# Designing an antibody against a nuclear transport factor 2 family protein

The target was a nuclear transport factor 2 family protein from Acidimicrobiia, possibly a single domain of it.

Target sequence: MGETIMEHPHVAILRTVVNAFRERDWDTVYQYWTDDLVIHYDGASPVAGSYRGRDEIMTMMNKIDDLTDGTFQVEIHDILGNDEHGIILYHEHAVRNGRRFDWNQIGIYHFRDGKFSEVWLHPTNQAEFDEFMSEPKEAHQ

Starting antibody Fv, with heavy (HC) and light (LC) chains each numbered sequentially: VH: QVQLKESGPGLVAPSQSLSITCTVSGFDHFFTSDNWIRQPPGKGLEWLGMIRYTGSTYYNSALKSRLSITKDNSKSQVFLKMNSLQTDDTARYYCARTQGMGDVRVLEDYWGQGTLVTVSA VL: DIQMTQTTSSLSASLGDRVTISCRASHDVGYYLNWYQQKPDGTLKLLIYYSDNLKSGVPSRFSGSGSGTDYSLTISNLEQEDVATYFCQQRVTYERTFGGGTKLEIK

This is the structural model for those sequences.
């Protein structure tokens, strides 16, 4: 076993929350959210906007799930951070209307007392993401 | 531990309506898709439709005019209604839940044991 | 509508064999292809999702492969408990569709 490399405490927190979300361990996820957490989703898609608190944030996440028919998938490329900020570099994909689309996303995290206080989510190909998520559902007869 | 259980009428006369309830226990309901599938005796599986946590519904296009799927999240129940039954609607009816977001390695899939519905005069 | 075809409806094999069950889609399903196992008592479970991801708790002798319109389920080192009917299902569209099933028996 090689030398242990100490990661920044905010990076460790982000990794913990990502893994807890993956395991649907909501108790752990919510422990790292401030009561007044705000998540901003950039752009002009149906999920664009600002979501304050647990109920609004989970409603937004369920809307993403619905728009993508449960196909929304996230891969973590990297987790970065310092005393002020955390950054997660995401690769994401989903299927809508029988067509797959892949995009990269940048998540920016503010912390207050070791918890997320504010988050900004930025798809890097914003216009294409907005178009993909805004396509009307095909006729479902 | 998640469990799904179908509760249905068993025997139904032709031209009547079928109502089946799926009760889901032991689980939160985030990121869910609740599906209805049937299997006629000796035949394969036929997907009937689904309802998502948000209430959005999708139906088998050949059967859509006869189907209605609804739910009550507060009771953890999902309902299938099917109108104008005929003898070829005799089948075992299953409910199944899929649940997951963001990472396919944590996809959850649960099936009830199914309930037999016989359509006969 | 995407039609799913399993041309082999029934298959017999011996304990320890390697078997492959095929599934063909009428349209590209982009790896959004699941495999389900139905035991003789009628119980169903997911084995493989997204073409080749093994569901937690499923033995590693099960594997999935394929792309586009052609997919396969492989069972290595066949065991008695593998007696079942195997269904593929596409979920690339909102209207899910199943293949006709392949019944596996042990000789």
């Amino acid at each position: 076993m090689g030398e242990t490399i100490m990661e920044h405490p905010h990076v460790a927190i982000l990794r913990t929350v990502v893994n807890a979300f993956r395991e649907r361990d909501w108790d752990t996820v919510y422990q790292y959210w401030t009561d007044d957490l705000v998540i901003h989703y950039d752009g002009a898609s149906p999920v664009a906007g600002s979501y304050r608190g647990r109920d609004e944030i989970m409603t937004m996440m369920n809307k993403i799930d619905d728009l993508t028919d449960g196909t929304f998938q996230v891969e973590i490329h990297d987790i970065l951070g310092n005393d002020e900020h955390g950054i997660i570099l995401y690769h994401e994909h989903a299927v809508r209307n029988g067509r797959r689309f892949d995009w990269n996303q940048i998540g920016i995290y503010h912390f207050r007392d070791g918890k997320f206080s504010e988050v900004w989510l930025h798809p890097t190909n914003q216009a294409e993401f907005d178009e993909f998520m805004s396509e009307p559902k095909e006729a479902h007869q | 531990q998640v469990q799904l259980k179908e509760s249905g009428p068993g025997l139904v006369a032709p031209s009547q309506s079928l109502s089946i309830t799926c009760t889901v226990s032991g689980f939160d309901h985030f990121f869910t898709s609740d599906n209805w599938i049937r299997q006629p005796p000796g035949k394969g599986l036929e997907w009937l439709g689904m309802i998502r946590y948000t209430g959005s519904t999708y139906y088998n296009s050949a059967l859509k005019s006869r189907l209605s799927i609804t739910k009550d999240n507060s009771k953890s129940q999902v309902f299938l209604k099917m109108n104008s039954l005929q003898t070829d609607d005799t089948a075992r009816y299953y409910c199944a839940r899929t649940q997951g977001m963001g990472d396919v390695r944590v996809l959850e899939d649960y099936w009830g044991q199914g309930t037999l519905v016989t359509v006969s005069a | 509508d995407i039609q799913m075809t399993q041309t082999t409806s029934s298959l017999s094999a011996s304990l320890g064999d390697r078997v492959t069950i095929s599934c063909r889609a009428s349209h590209d399903v982009g790896y959004y292809l699941n495999w389900y196992q139905q035991k003789p008592d009628g119980t169903l479970k997911l084995l493989i999702y997204y073409s080749d991801n093994l569901k937690s708790g499923v033995p590693s002798r099960f594997s999935g492969s394929g792309s586009g319109t052609d997919y396969s389920l492989t069972i290595s080192n066949l065991e008695q408990e593998d007696v079942a009917t195997y269904f593929c299902q596409q979920r690339v569209t909102y209207e899910r569709t199943f293949g006709g099933g392949t019944k596996l028996e042990i000789k």

Every structure and binding outcome here came from prediction, and none was measured.

## Round 1

Once HC p.Phe30Asn + p.Arg52Thr + p.Ser56Asp + p.Met101Leu was made, the predicted interaction was severely undermined. The variant had no reliable pose. In the parent sequence, HC Arg52 had formed salt bridges with the target's Asp65, Asp66 and Asp69, and HC Ser56 had hydrogen-bonded to Asp66. Removing a positive charge and adding a negative one beside this acidic patch was a plausible cause.

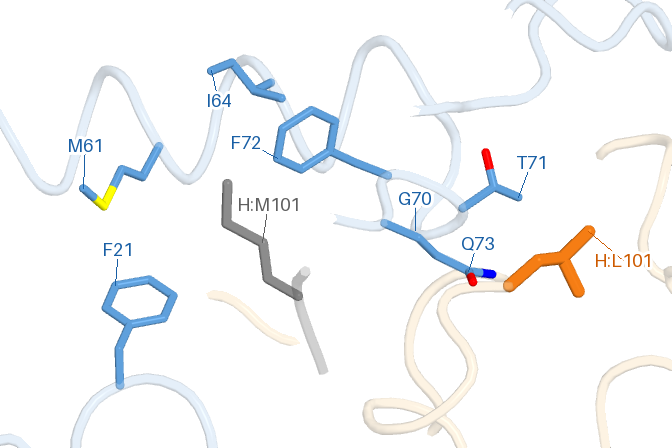
HC p.Met101Leu, laid onto the parent's pose, is shown near target Met61, Ile64 and Phe72, with the old side chain gray, the new one orange and target residues blue. Only one of the repeated predictions is pictured each time, with dashes for its possible hydrogen bonds; the text follows the consensus of the predictions, so the two can differ.

## Round 2

The predicted affinity for HC p.Gln99Leu improved. In CDR-H3, glutamine had only grazed target Arg24, whereas leucine packed against it. Arginine has a hydrocarbon stem, which probably suited leucine's nonpolar branch. This variant became the parent sequence.

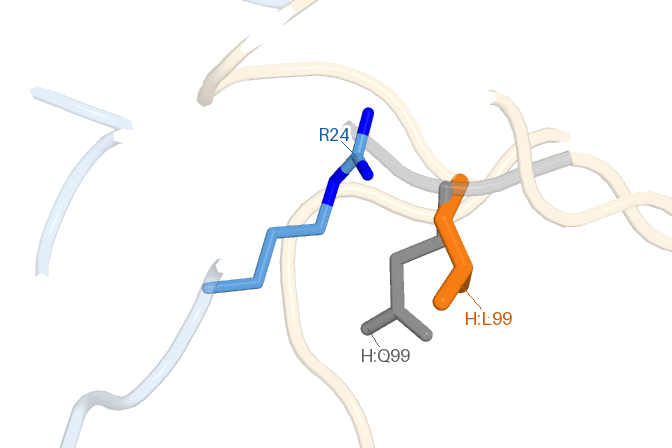
HC p.Gln99Leu is shown with target Arg24.

## Round 3

When HC p.Phe30Glu + p.Phe31Ile + p.Tyr53Ser + p.Glu108Tyr was applied, predicted binding went down sharply. HC Ile31 kept phenylalanine's packing partners, and HC Ser53 hydrogen-bonded to target Asn62. HC Glu30 bonded to target Tyr30 but gave up packing on Trp26, and LC Arg91 lost its salt bridge to target Asp69. A charge beside the hydrophobic Trp26 and Met58 may have been costly.

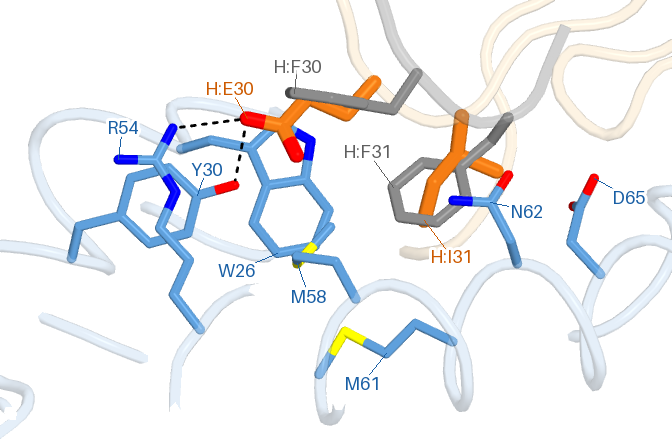
HC p.Phe30Glu + p.Phe31Ile is shown near target Trp26, Tyr30, Met58 and Asn62.

## Round 4

Once HC p.Thr54Ser + p.Gly100Tyr + p.Met101Thr + p.Gly102Phe was made, the modelled interaction was strengthened. HC Phe102 took over the target surface that HC Met101 had covered (Phe21, Met61, Ile64, Asp65 and Phe72), added packing on Val74 and paired with its backbone. HC Thr101 lay against target Arg22 and Arg24, while HC Asp28 gained a salt bridge to Arg24.

An aromatic ring plausibly filled this largely hydrophobic patch better, although its effect was not isolated. All four mutations were carried forward.

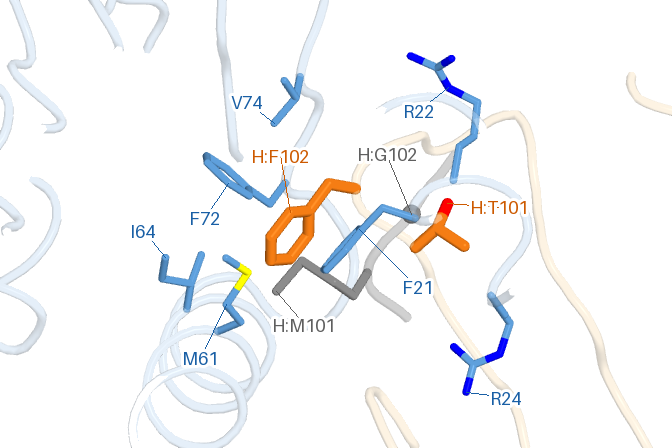
HC p.Met101Thr + p.Gly102Phe is shown among target Phe21, Arg22, Arg24, Met61 and Phe72.

## Round 5

The predicted affinity for HC p.Ser54Thr + p.Leu99Phe + p.Phe102Gly + p.Val104Glu was heavily compromised. No dependable pose emerged. Glycine removed the HC Phe102 ring with no methionine next door to replace it, and glutamate put a charge where HC Val104 had rested on target Thr71. Either could have unseated CDR-H3.

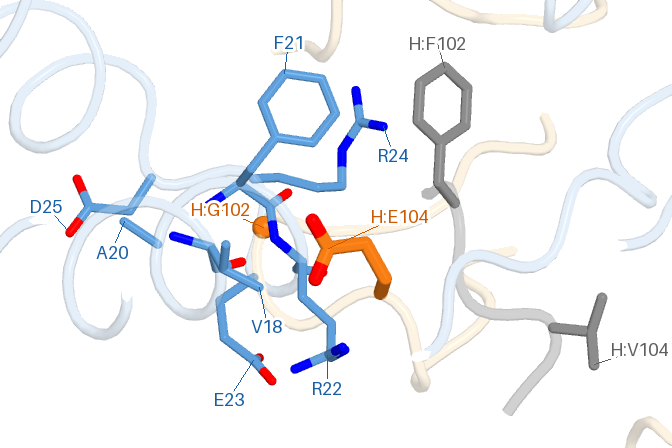
HC p.Phe102Gly + p.Val104Glu, laid onto the parent's pose, is shown with target Phe21, Arg22 and Arg24.

## Round 6

With HC p.Phe31Leu + p.Tyr53Ser + p.Val106Asn + LC p.Tyr94Ser applied, predicted binding went up. Three packing or glancing contacts became hydrogen bonds: HC Ser53 to target Asn62, HC Asn106 to the target Arg22 backbone, and LC Ser94 to target Asp69. HC Leu31 covered less than phenylalanine but stayed on target Phe21 and Met61, and its backbone bonded to Arg24.

Together these gains apparently outweighed HC Arg52's lost salt bridge to target Asp66. The variant became the parent sequence, carrying a serine at HC 53 that had fared poorly among other mutations in round 3.

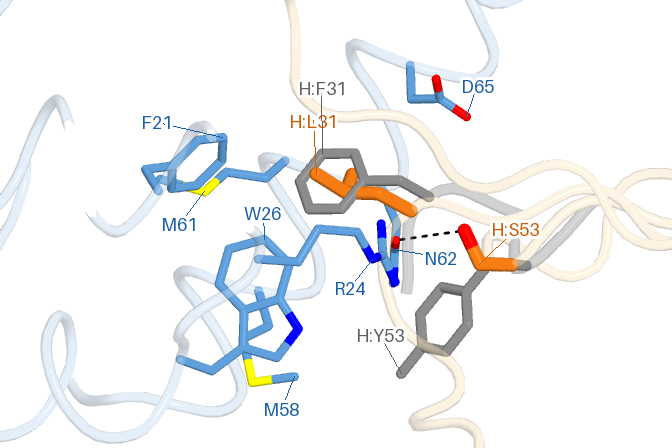
HC p.Phe31Leu + p.Tyr53Ser is shown near target Phe21, Met61 and Asn62.

## Round 7

Once HC p.Asp28Ile + p.Tyr100Lys + p.Thr101Tyr + LC p.Arg96Lys was made, the computed interaction was badly undermined. HC Lys100 gained a salt bridge to target Asp65, and LC Lys96 kept arginine's bond to the target Asp69 backbone. HC Ile28, however, lost aspartate's salt bridge to target Arg24 and hydrogen bond to Trp26. Neighbouring CDR-H1 contacts also disappeared, suggesting that the aspartate had helped seat the loop.

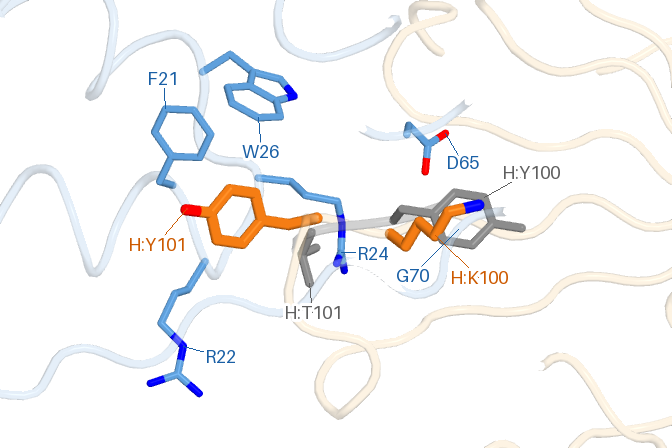
HC p.Tyr100Lys + p.Thr101Tyr is shown near target Phe21, Arg22, Asp65 and Gly70.

## Round 8

For HC p.Tyr58Trp + p.Leu99Tyr + p.Asn106Glu + LC p.Tyr32Ser, predicted affinity was greatly compromised. HC Trp58 still packed on target Lys137 but lost tyrosine's hydrogen bonds to it and Asp66. LC Ser32 lost tyrosine's hold on target Thr71 and Val95, probably being too short. HC Tyr99 remained against target Arg24, and HC Glu106 merely brushed Arg22.

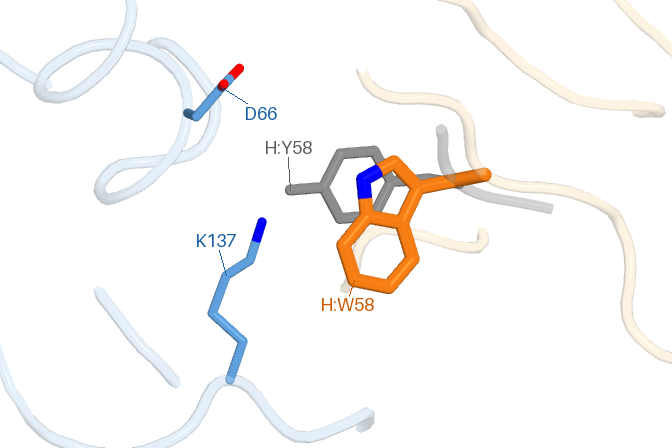
HC p.Tyr58Trp is shown with target Asp66 and Lys137.

## Round 9

When HC p.Arg52Lys + p.Tyr58His + LC p.Val92Ile + p.Ser94Phe was applied, predicted binding stayed about flat. HC Lys52 preserved the positive charge, bridging target Asp65 and Asp69, and LC Ile92 stayed on target Val95. HC His58 lost tyrosine's contacts, but LC Phe94 packed on target Asp69 and Lys137, perhaps compensating. The parent sequence was retained.

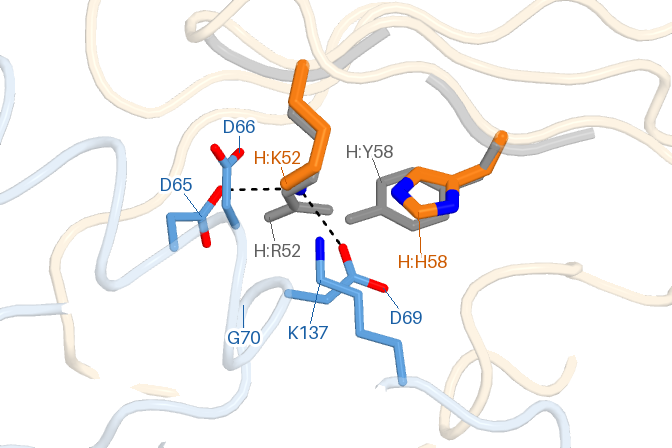
HC p.Arg52Lys + p.Tyr58His is shown near target Asp65, Asp66, Asp69 and Lys137.

## Round 10

Once HC p.Ser56Tyr was made, the predicted interaction was undermined. Serine in CDR-H2 had hydrogen-bonded to target Asp66, whereas tyrosine only packed against it. HC Arg52 regained its salt bridge to that residue, but this was not enough. The carboxylate seemed better served by a short hydroxyl donor than by a ring.

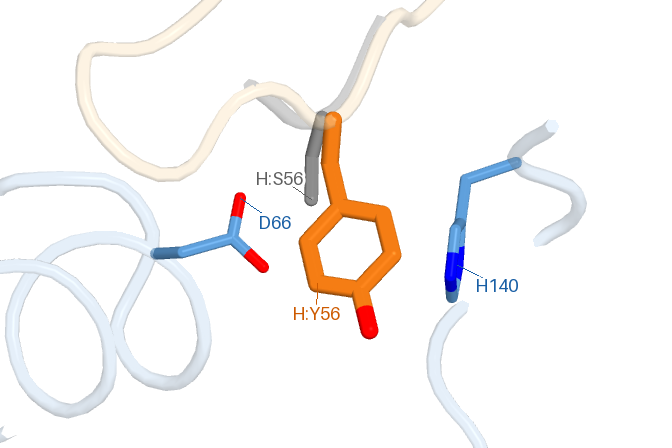
HC p.Ser56Tyr is shown with target Asp66 and His140.

## Round 11

The predicted affinity for HC p.Asn106Glu was essentially unaltered. A hydrogen bond to the target Arg22 backbone gave way to packing on that residue, with no salt bridge despite the opposite charges. The mutation was not kept, but its neutrality suggested that round 8 had suffered mainly from its other changes.

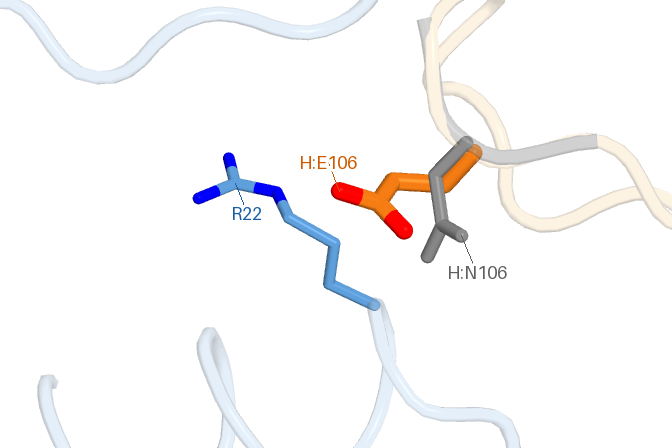
HC p.Asn106Glu is shown with target Arg22.

## Round 12

With HC p.Tyr100Gly + p.Thr101Met + p.Phe102Gly + p.Val104Glu applied, predicted binding went down steeply. Three of these restored starting residues, and HC Met101 returned to the target's hydrophobic patch. The contacts with target Val74 were lost, as was HC Asp28's salt bridge to Arg24. This supported the round 4 loop arrangement, though HC Glu104 may have shared the blame.

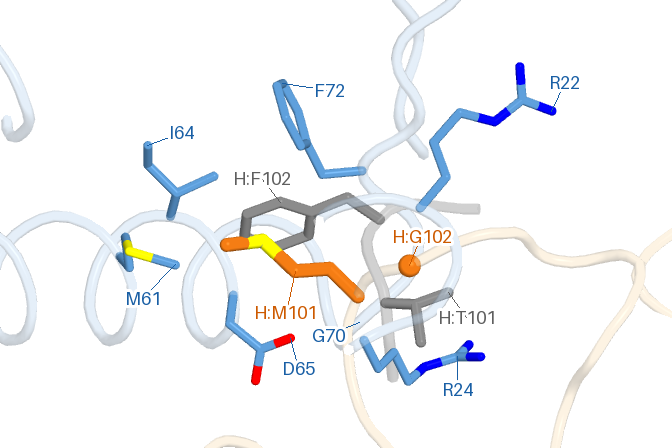
HC p.Thr101Met + p.Phe102Gly is shown near target Met61, Ile64 and Phe72, with the parent laid onto the new pose.

## Round 13

Once LC p.Ser94Pro was made, the modelled interaction was preserved at about the parent's level. Proline packed on target Asp69 where serine had donated a hydrogen bond, so that bond in CDR-L3 appeared replaceable. The parent sequence kept its serine.

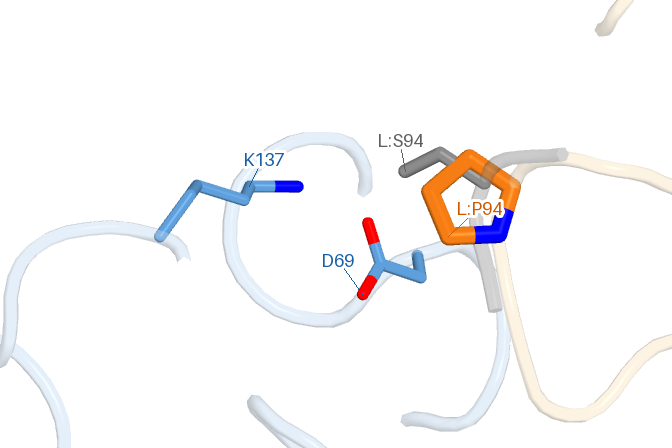
LC p.Ser94Pro is shown with target Asp69 and Lys137.

## Round 14

For HC p.Phe30Val + p.Ser33Ala + p.Ser53Gly + p.Leu99Ile, predicted affinity was compromised. HC Val30 kept target Trp26 and Met58 but no longer reached Phe21, Met61 or Asn62. HC Gly53 lost serine's hydrogen bond to Asn62. HC Ile99 still packed on target Arg24, and HC 33 had no stable contact either way, so the shortening at HC 30 and 53 seemed the likelier cause.

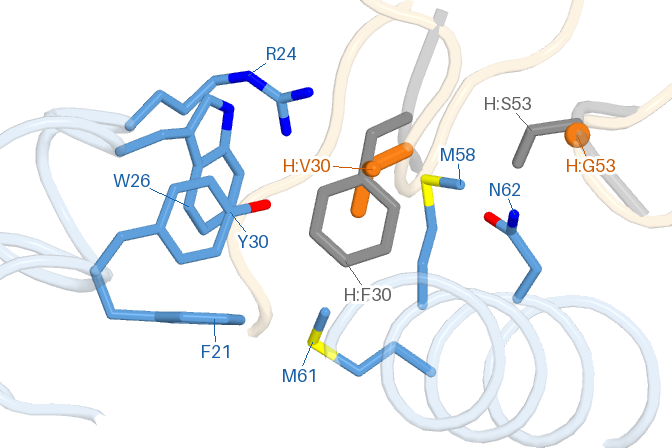
HC p.Phe30Val + p.Ser53Gly is shown near target Phe21, Trp26, Met58, Met61 and Asn62.

## Round 15

When HC p.Asp28Leu + p.Tyr58Gln + p.Val104His + p.Arg105Asn was applied, predicted binding went down markedly. HC His104 added hydrogen bonds to target Thr71 and Gln73, but HC Gln58 traded target Asp66 and Lys137 for His140. HC Leu28 lost the salt bridge to target Arg24, and the backbones of HC 30 and 31 let go of that arginine too. As in round 7, removing the aspartate may have loosened CDR-H1.

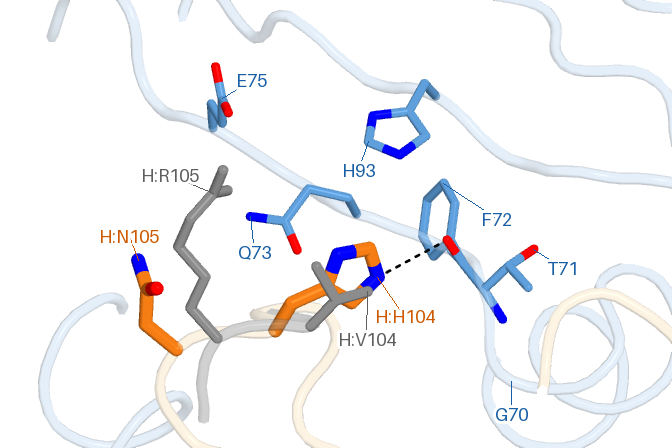
HC p.Val104His + p.Arg105Asn is shown near target Thr71, Gln73 and Glu75.

## What the predictions favored

The best design was the round 6 variant, which combined the mutations of rounds 2, 4 and 6. It had a confidently modelled interface and was predicted to bind far better than the starting antibody.

Final sequence: VH: QVQLKESGPGLVAPSQSLSITCTVSGFDHFLTSDNWIRQPPGKGLEWLGMIRSSGSTYYNSALKSRLSITKDNSKSQVFLKMNSLQTDDTARYYCARTLYTFDVRNLEDYWGQGTLVTVSA VL: DIQMTQTTSSLSASLGDRVTISCRASHDVGYYLNWYQQKPDGTLKLLIYYSDNLKSGVPSRFSGSGSGTDYSLTISNLEQEDVATYFCQQRVTSERTFGGGTKLEIK

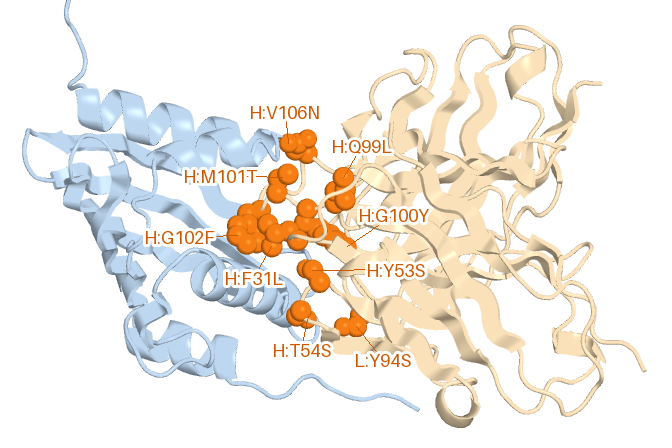
The final complex is shown with the target pale blue, the binder pale orange and side chains that differ from the start as orange spheres.

The predictions favored large nonpolar side chains over the target's Phe21, Trp26, Met58, Met61, Phe72 and Val74, supplied by HC Phe30, Leu31 and Phe102. Beside that patch, target Arg24 was best met by leucine at HC 99 and an acid at HC 28.

The target's acidic Asp65, Asp66 and Asp69 suited a positive charge at HC 52, and small hydroxyl side chains at HC 53, 54 and 56 served Asn62 and Asp66. LC Tyr32 covered target Thr71 and Val95, while HC 106 and LC 94 tolerated substitution.

The clearest thing to avoid was a bulky ring at HC 56. On evidence from combined mutations only, the predictions also disfavored shrinking HC Phe30, HC Phe102 or LC Tyr32, removing the charge at HC 28 or 52, and placing acids at HC 30, 56 or 104.